Substitutions in a nanobody designed against a Gemmobacter CesT family protein

Target, a Tir chaperone protein (CesT) family protein from Gemmobacter: MTLEDLAQALTRAGFAGVELAPPLVYARGDGPSAPEFTATLADGVLLTQRFDVRAPEAALSDWKISQRGRLSIVNGETHLTLLVPEPDLALALPVWRGLMQAASKAAVSWRRGQRPLHGM

Starting nanobody (VHH): QVQLQESGGGLVQAGGSLRLSCAASGSFFRILIMGWYRQAPGKQRELLASITDGGSINYADSVKDRFTISRDNAKNTVYLQINSLKPEDTAVYYCNSEGTLPNGAIRRYWGQGTQVTVSS

The site comprised target strand residues (Glu19, Tyr26, Arg50, Phe51), loop residues (Arg28, Pro32 to Glu36, Asp52) and a helical patch (Ser104, Ala107, Val108, Arg111). The starting nanobody met it mainly through CDR3, with further contacts from CDR1 and the framework. Numbering is sequential along each chain and follows no antibody scheme. Every structure and binding outcome here was computed, and none was measured.

Each mutant was made by substituting binder residues in the baseline, the best design at that point.

(1) The thing to know about p.Phe29Met, p.Leu101Phe and p.Arg108Lys is that together they greatly weakened the predicted interaction. In CDR3, Leu101 had rested against target Pro35, and Arg108 against target Tyr26 and Glu36, while Phe29 in CDR1 had no stable partner. The mutant could not be placed reliably, leaving the cause unresolved, and the starting design remained the baseline.

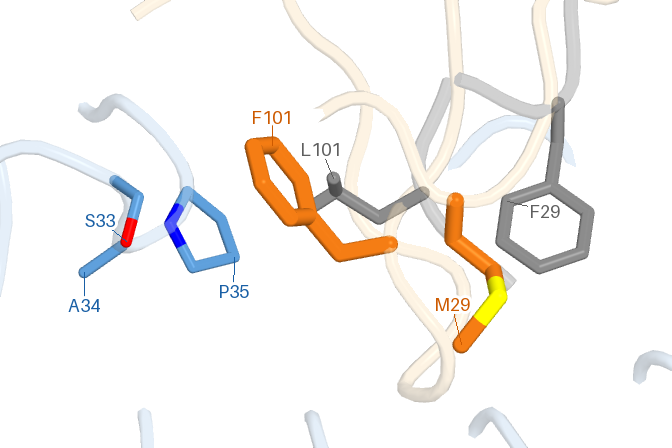
Substitutions p.Leu101Phe and p.Phe29Met with target Ser33, Ala34 and Pro35, showing old side chains in gray, new ones in orange and target residues in blue. Dashes in these pictures mark polar contacts in a single prediction; only those that persist from model to model count as bonds in the text.

(2) Binding was modelled for the p.Leu101His and p.Pro102Trp mutant, and the result was a large loss relative to the baseline. These CDR3 changes put a polar ring where leucine had met target Pro35, and a bulky indole where proline had grazed target Arg111. Either could have disturbed the fit, but no dependable pose emerged, and neither was kept.

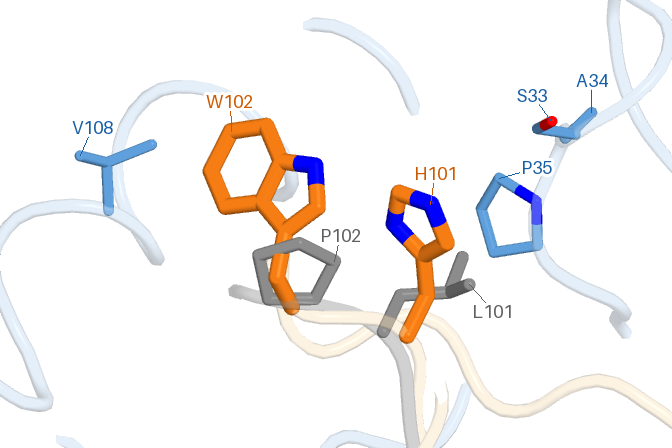
Substitutions p.Pro102Trp and p.Leu101His, overlaid on the baseline pose, with target Ser33 to Pro35 and Val108.

(3) Predicted binding after p.Arg30His and p.Arg107Trp: reduced, tentatively. Arg30 in CDR1 had only skimmed the target. Arg107 in CDR3 had lain against target Pro35 and Arg28, despite the latter's like charge, and hydrogen-bonded to the backbone of target Pro32 and Ala34. Tryptophan probably could not reproduce those bonds, although the mutant's placement was uncertain. The baseline stood.

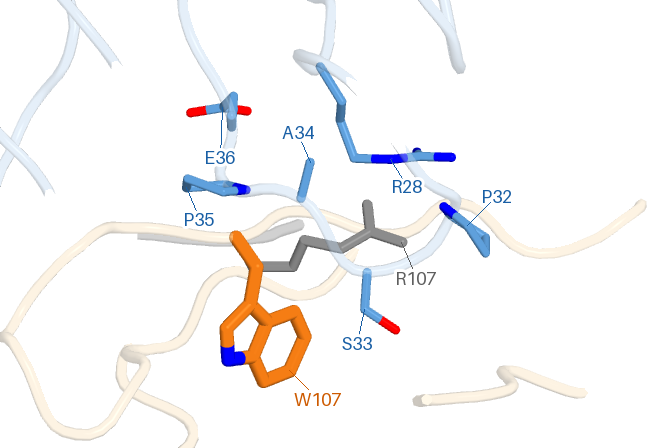
Substitution p.Arg107Trp with target Arg28 and Pro32 to Glu36.

(4) Together, p.Arg30Ile and p.Arg108Ala were predicted to weaken the interaction greatly. Alanine lacked the long side chain that binder Arg108 had laid against target Tyr26 and Glu36, and isoleucine removed a positive charge near target Asp52. Without a credible pose, these effects could not be separated. Both substitutions were discarded.

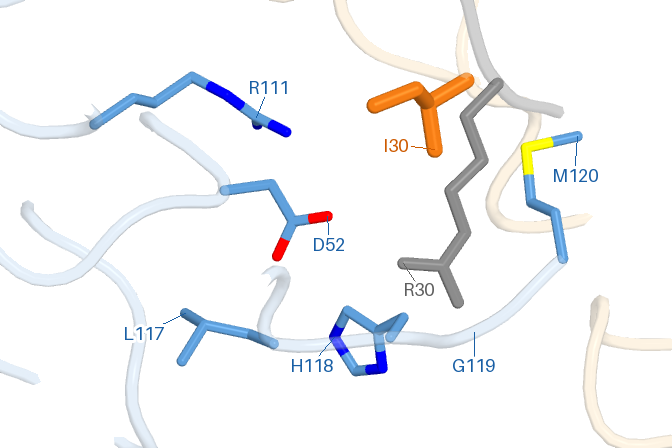
Substitution p.Arg30Ile, overlaid on the baseline pose, with target Asp52, Arg111 and Leu117 to Met120.

(5) For the p.Pro102Ala and p.Ala105Gly mutant, computed binding showed a gain over the baseline. In CDR3, Ala102 formed a backbone hydrogen bond to target Arg111, while Gly105 only brushed target Pro35 and Phe51, where alanine had packed. Binder Thr100 gained a hydrogen bond to target Asp52, and binder Arg107 settled against target Glu36. Framework Arg45 lost its salt bridge to target Glu19, and binder Asn103 loosened from the target helix. Greater flexibility may have let CDR3 reseat, but neither substitution was isolated. This mutant became the baseline.

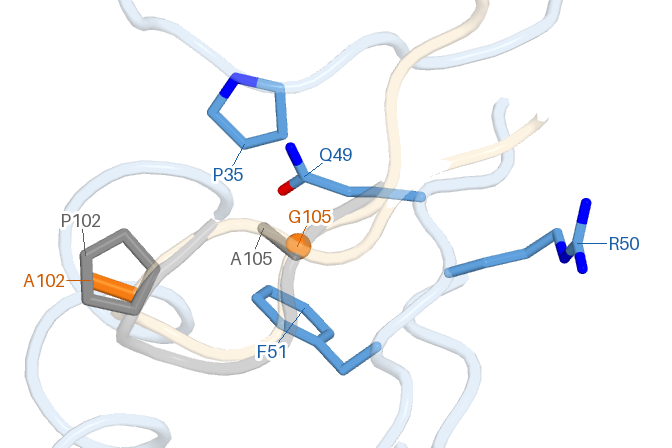
Substitutions p.Ala105Gly and p.Pro102Ala with target Pro35, Gln49, Arg50 and Phe51.

(6) Predicted binding after p.Arg30His, p.Ala102Trp and p.Asn103Tyr was greatly reduced. In the new baseline, binder Arg30 formed a salt bridge with target Asp52, which a mostly neutral histidine would be unlikely to maintain. Large rings at binder positions 102 and 103 may also have crowded the target helix. No reliable complex was obtained, and the mutant was dropped.

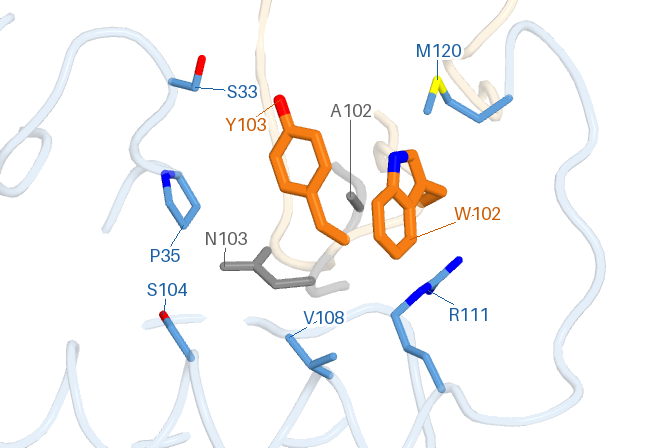
Substitutions p.Ala102Trp and p.Asn103Tyr, overlaid on the baseline pose, with target Pro35, Ser104, Val108 and Arg111.

(7) The main finding for p.Asn103Val, p.Arg107Trp and p.Arg108His was a much weaker predicted interaction. Binder Arg108 had by now formed salt bridges with target Glu19 and Glu36, and binder Arg107 still bonded to the backbone of target Pro32. Losing these arginines plausibly mattered more than losing the lightly engaged binder Asn103, but the pose was too uncertain to tell. The baseline was retained.

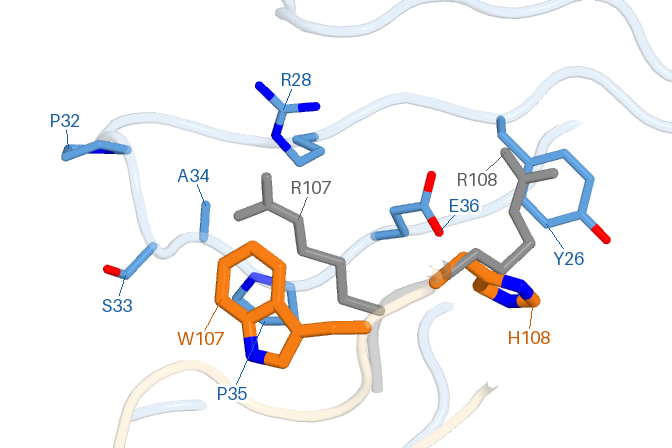
Substitutions p.Arg108His and p.Arg107Trp, overlaid on the baseline pose, with target Tyr26, Arg28 and Pro32 to Glu36.

(8) Binding was modelled for p.Gly26His, p.Leu101Trp and p.Gly104Ser, and the result was a large loss. Gly26 in CDR1 had been peripheral, whereas Gly104 in CDR3 had bonded backbone to backbone with target Asp52. Serine may have disfavored that geometry, and tryptophan may have fitted target Pro35 less well than leucine. The mutant had no trustworthy pose and was not kept.

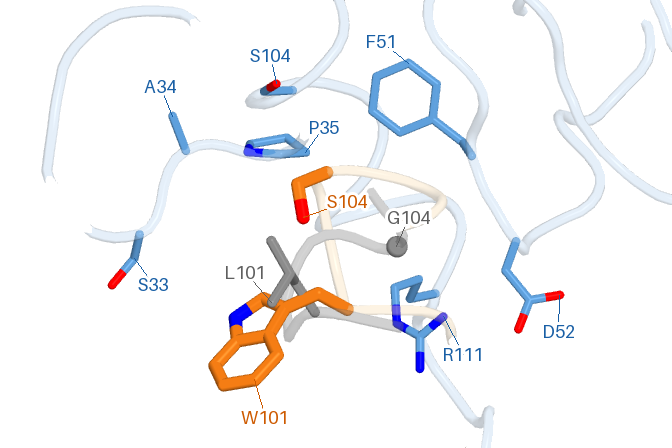
Substitutions p.Leu101Trp and p.Gly104Ser, overlaid on the baseline pose, with target Pro35, Phe51, Asp52 and Arg111.

(9) Predicted binding after p.Arg30Phe and p.Glu98Val: greatly reduced. Binder Arg30 had paired with target Asp52, and Glu98 in CDR3 with target Arg50. Hydrophobic replacements could not form these salt bridges, a likely explanation, although the mutant's position on the target was unresolved. The baseline was unchanged.

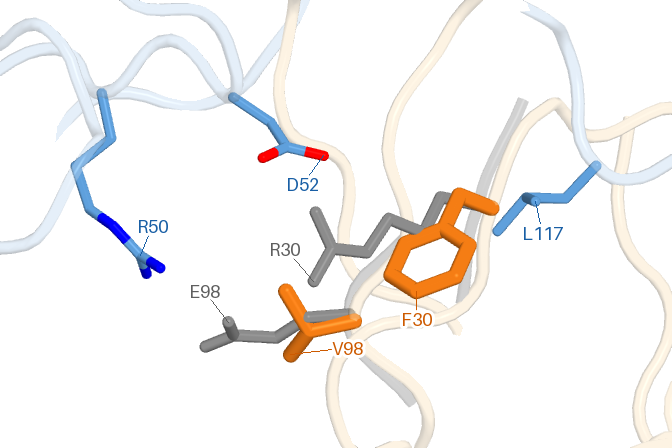
Substitutions p.Arg30Phe and p.Glu98Val, overlaid on the baseline pose, with target Arg50, Asp52 and Leu117.

(10) The thing to know about p.Gly26Lys with p.Arg108Thr is that the pair weakened the predicted interaction. Binder Thr108 still touched target Tyr26 and hydrogen-bonded to target Glu36, but lacked arginine's salt bridges. In CDR1, Lys26 found no steady partner and Phe29 lost its packing on target Arg111. Framework Gln44 met target Pro22, and framework Arg45 and Trp110 engaged target Glu19, apparently without compensating. The mutant was set aside.

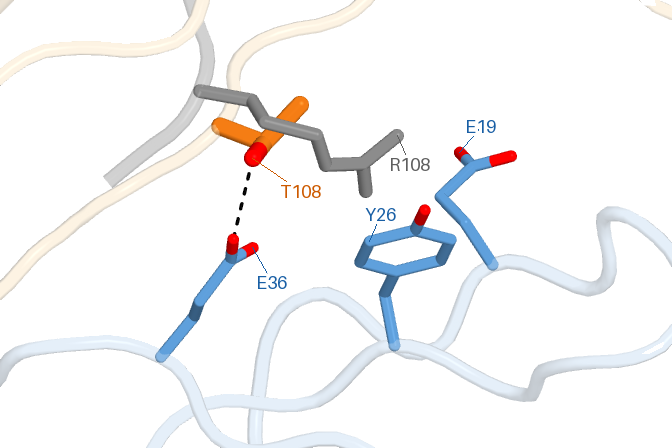
Substitution p.Arg108Thr with target Glu19, Tyr26 and Glu36.

(11) For the p.Leu101Ile and p.Arg108Ile mutant, computed binding showed a large loss relative to the baseline. The first substitution altered side-chain branching beside target Pro35, and the second removed the charge facing target Glu19 and Glu36. Charge loss was the more drastic chemical change, but no reliable pose was available to apportion the effect. Neither was carried forward.

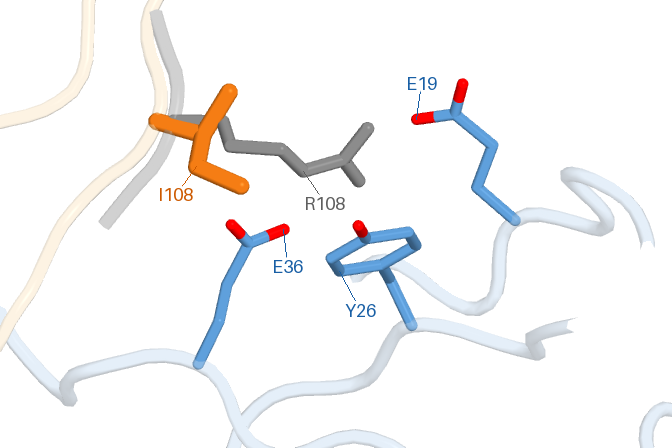
Substitution p.Arg108Ile, overlaid on the baseline pose, with target Glu19, Tyr26 and Glu36.

(12) Predicted binding after p.Ser27Phe, p.Thr100Ser and p.Gly104Arg was sharply reduced. Ser27 in CDR1 had grazed the target's C-terminal end, while binder Thr100 and Gly104 had held target Asp52. Serine offered less packing surface than threonine, and arginine may have strained a backbone suited to glycine. The mutant could not be positioned with confidence, and the baseline stood.

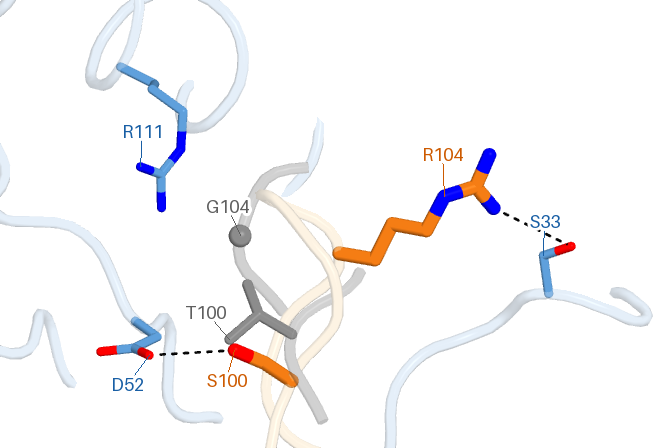
Substitutions p.Gly104Arg and p.Thr100Ser with target Ser33, Asp52 and Arg111.

(13) Together, p.Asn58Lys and p.Gly99Val were predicted to strengthen the interaction. Neither position 58 in CDR2 nor position 99 in CDR3 touched the target steadily, before or after, so their contacts did not explain the gain. Elsewhere, binder Arg107 recovered its hydrogen bond to the backbone of target Ala34, and binder Leu32 lost its packing on target Asp52. Valine may have shaped CDR3 indirectly. Both substitutions entered the baseline.

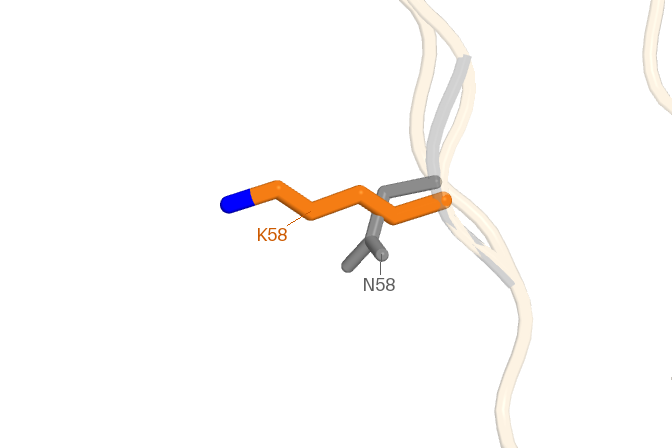
Substitution p.Asn58Lys, with no target residue close enough to be drawn.

(14) Binding was modelled for p.Glu98Phe and p.Gly105Ala, and the result was a large loss. Binder Phe98 lay against target Tyr26, giving up the salt bridge to target Arg50, and binder Ala105 again met target Phe51. The added nonpolar contact apparently could not replace the charge pair, and restoring alanine may also have restricted the loop. The mutant was discarded.

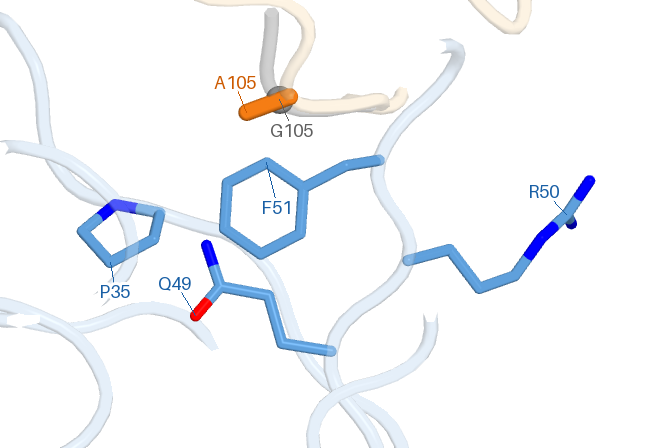
Substitution p.Gly105Ala with target Pro35, Gln49, Arg50 and Phe51.

(15) Predicted binding after p.Lys58Asn, p.Ala102Pro and p.Asn103Ser: about unchanged, tentatively. Binder position 58 still had no steady contact. Binder Ala102 only grazed target Arg111 in this baseline, as did proline, and binder Ser103 touched the target as lightly as asparagine had. Binder Arg107 gained packing on target Pro35. The result suggested that neither Lys58 nor Ala102 of the binder was essential, but the baseline was retained.

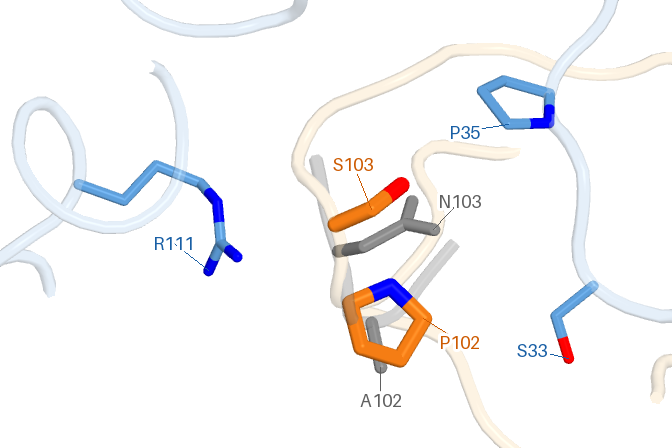
Substitutions p.Asn103Ser and p.Ala102Pro with target Ser33, Pro35 and Arg111.

(16) The main finding for p.Phe29Glu, p.Arg30Lys and p.Thr100Lys was a weaker predicted interaction. Binder Glu29 formed a salt bridge with target Arg111, and binder Lys100 with target Asp52. However, binder Lys30 did not keep arginine's bridge to that aspartate, and binder Lys100 brought positive charge close to target Arg111. These costs presumably outweighed the new pairings, and the mutant was dropped.

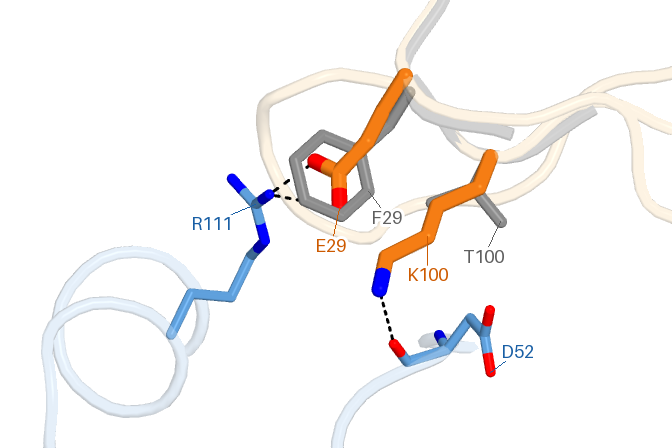
Substitutions p.Phe29Glu and p.Thr100Lys with target Asp52 and Arg111.

(17) For the p.Phe29Thr, p.Gly54Asp and p.Asn103Ser mutant, computed binding showed a gain over the baseline. Thr29 in CDR1 hydrogen-bonded to target Arg111, against which phenylalanine had only packed. Asp54 in CDR2 made no steady contact, binder Ser103 skimmed the target helix, and binder Arg107 gained packing on target Pro35. A small polar partner may have suited target Arg111, though no substitution was tested alone. This mutant became the baseline.

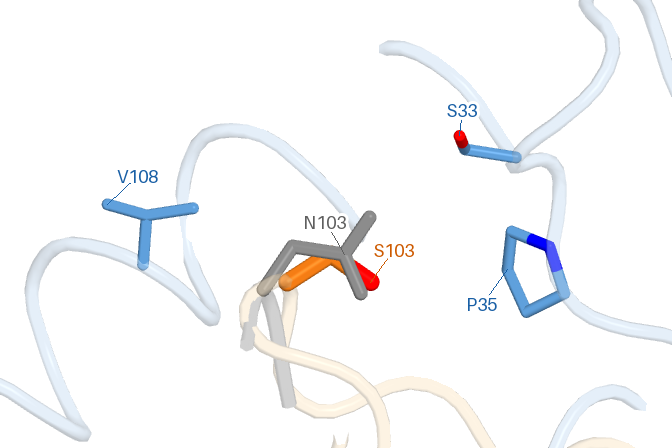
Substitution p.Asn103Ser with target Ser33, Pro35 and Val108.

(18) Predicted binding after p.Gly105Met and p.Arg108Met was greatly reduced. Binder Met108 kept the packing on target Tyr26 and the backbone bond to target Glu36, but formed no salt bridges. Binder Met105 lodged against target Ala34 and Pro35. Despite some new contacts elsewhere, binder Thr29 lost its hydrogen bond to target Arg111, binder Leu101 its packing on target Pro35, and binder Ile106 its backbone pairing with target Glu36. Added bulk may thus have displaced CDR3, compounding the loss of charge. The baseline stood.

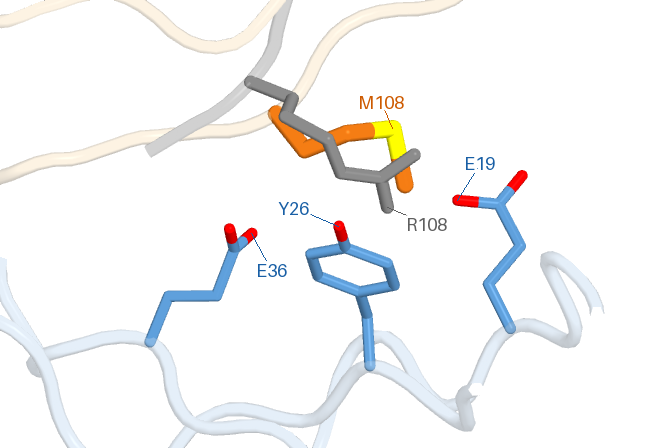
Substitution p.Arg108Met with target Glu19, Tyr26 and Glu36.

The best design overall was mutant 17: QVQLQESGGGLVQAGGSLRLSCAASGSFTRILIMGWYRQAPGKQRELLASITDDGSIKYADSVKDRFTISRDNAKNTVYLQINSLKPEDTAVYYCNSEVTLASGGIRRYWGQGTQVTVSS

It carried p.Phe29Thr, p.Gly54Asp, p.Asn58Lys, p.Gly99Val, p.Pro102Ala, p.Asn103Ser and p.Ala105Gly. Its predicted binding was far better than that of the starting nanobody, and its interface was modelled with moderate confidence.

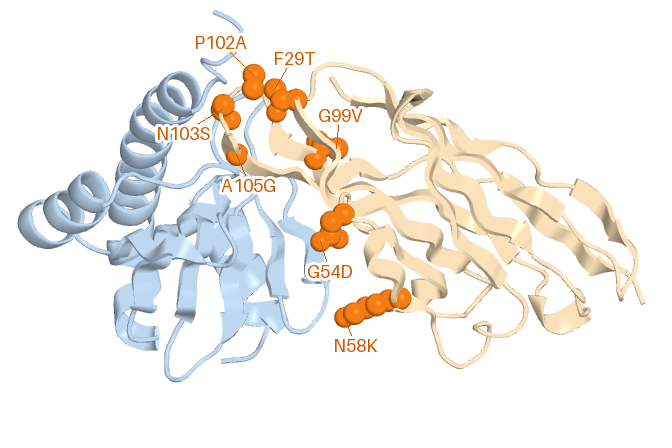
The final complex, with the target in pale blue, the binder in pale orange and side chains that differ from the start as orange spheres.

The predictions favored a binder that matched the site's mixed charges: Arg108 against target Glu19 and Glu36, Glu98 against target Arg50, and Arg30 against target Asp52. Along the target loop from Pro32 to Glu36, they favored binder Arg107 as a hydrogen-bond donor to the backbone and binder Leu101 as an aliphatic partner for target Pro35. Binder Thr100 and the backbone of binder Gly104 held target Asp52, while binder Ile106 lay across target Arg50 and Asp52 and paired with the backbone of target Glu36. Around this core, the favored design had glycine at binder position 105 and small residues at 29, 102 and 103, near target Arg111.

The predictions disfavored removing the core charges, even in exchange for nonpolar contact, and mutants with lysine in place of binder Arg30 or Arg108 also fared worse. They likewise disfavored aromatic rings at binder positions 101 to 103, any tested replacement of binder Gly104, and added bulk at 105. Because every mutant combined substitutions, these preferences for individual positions remain inferences.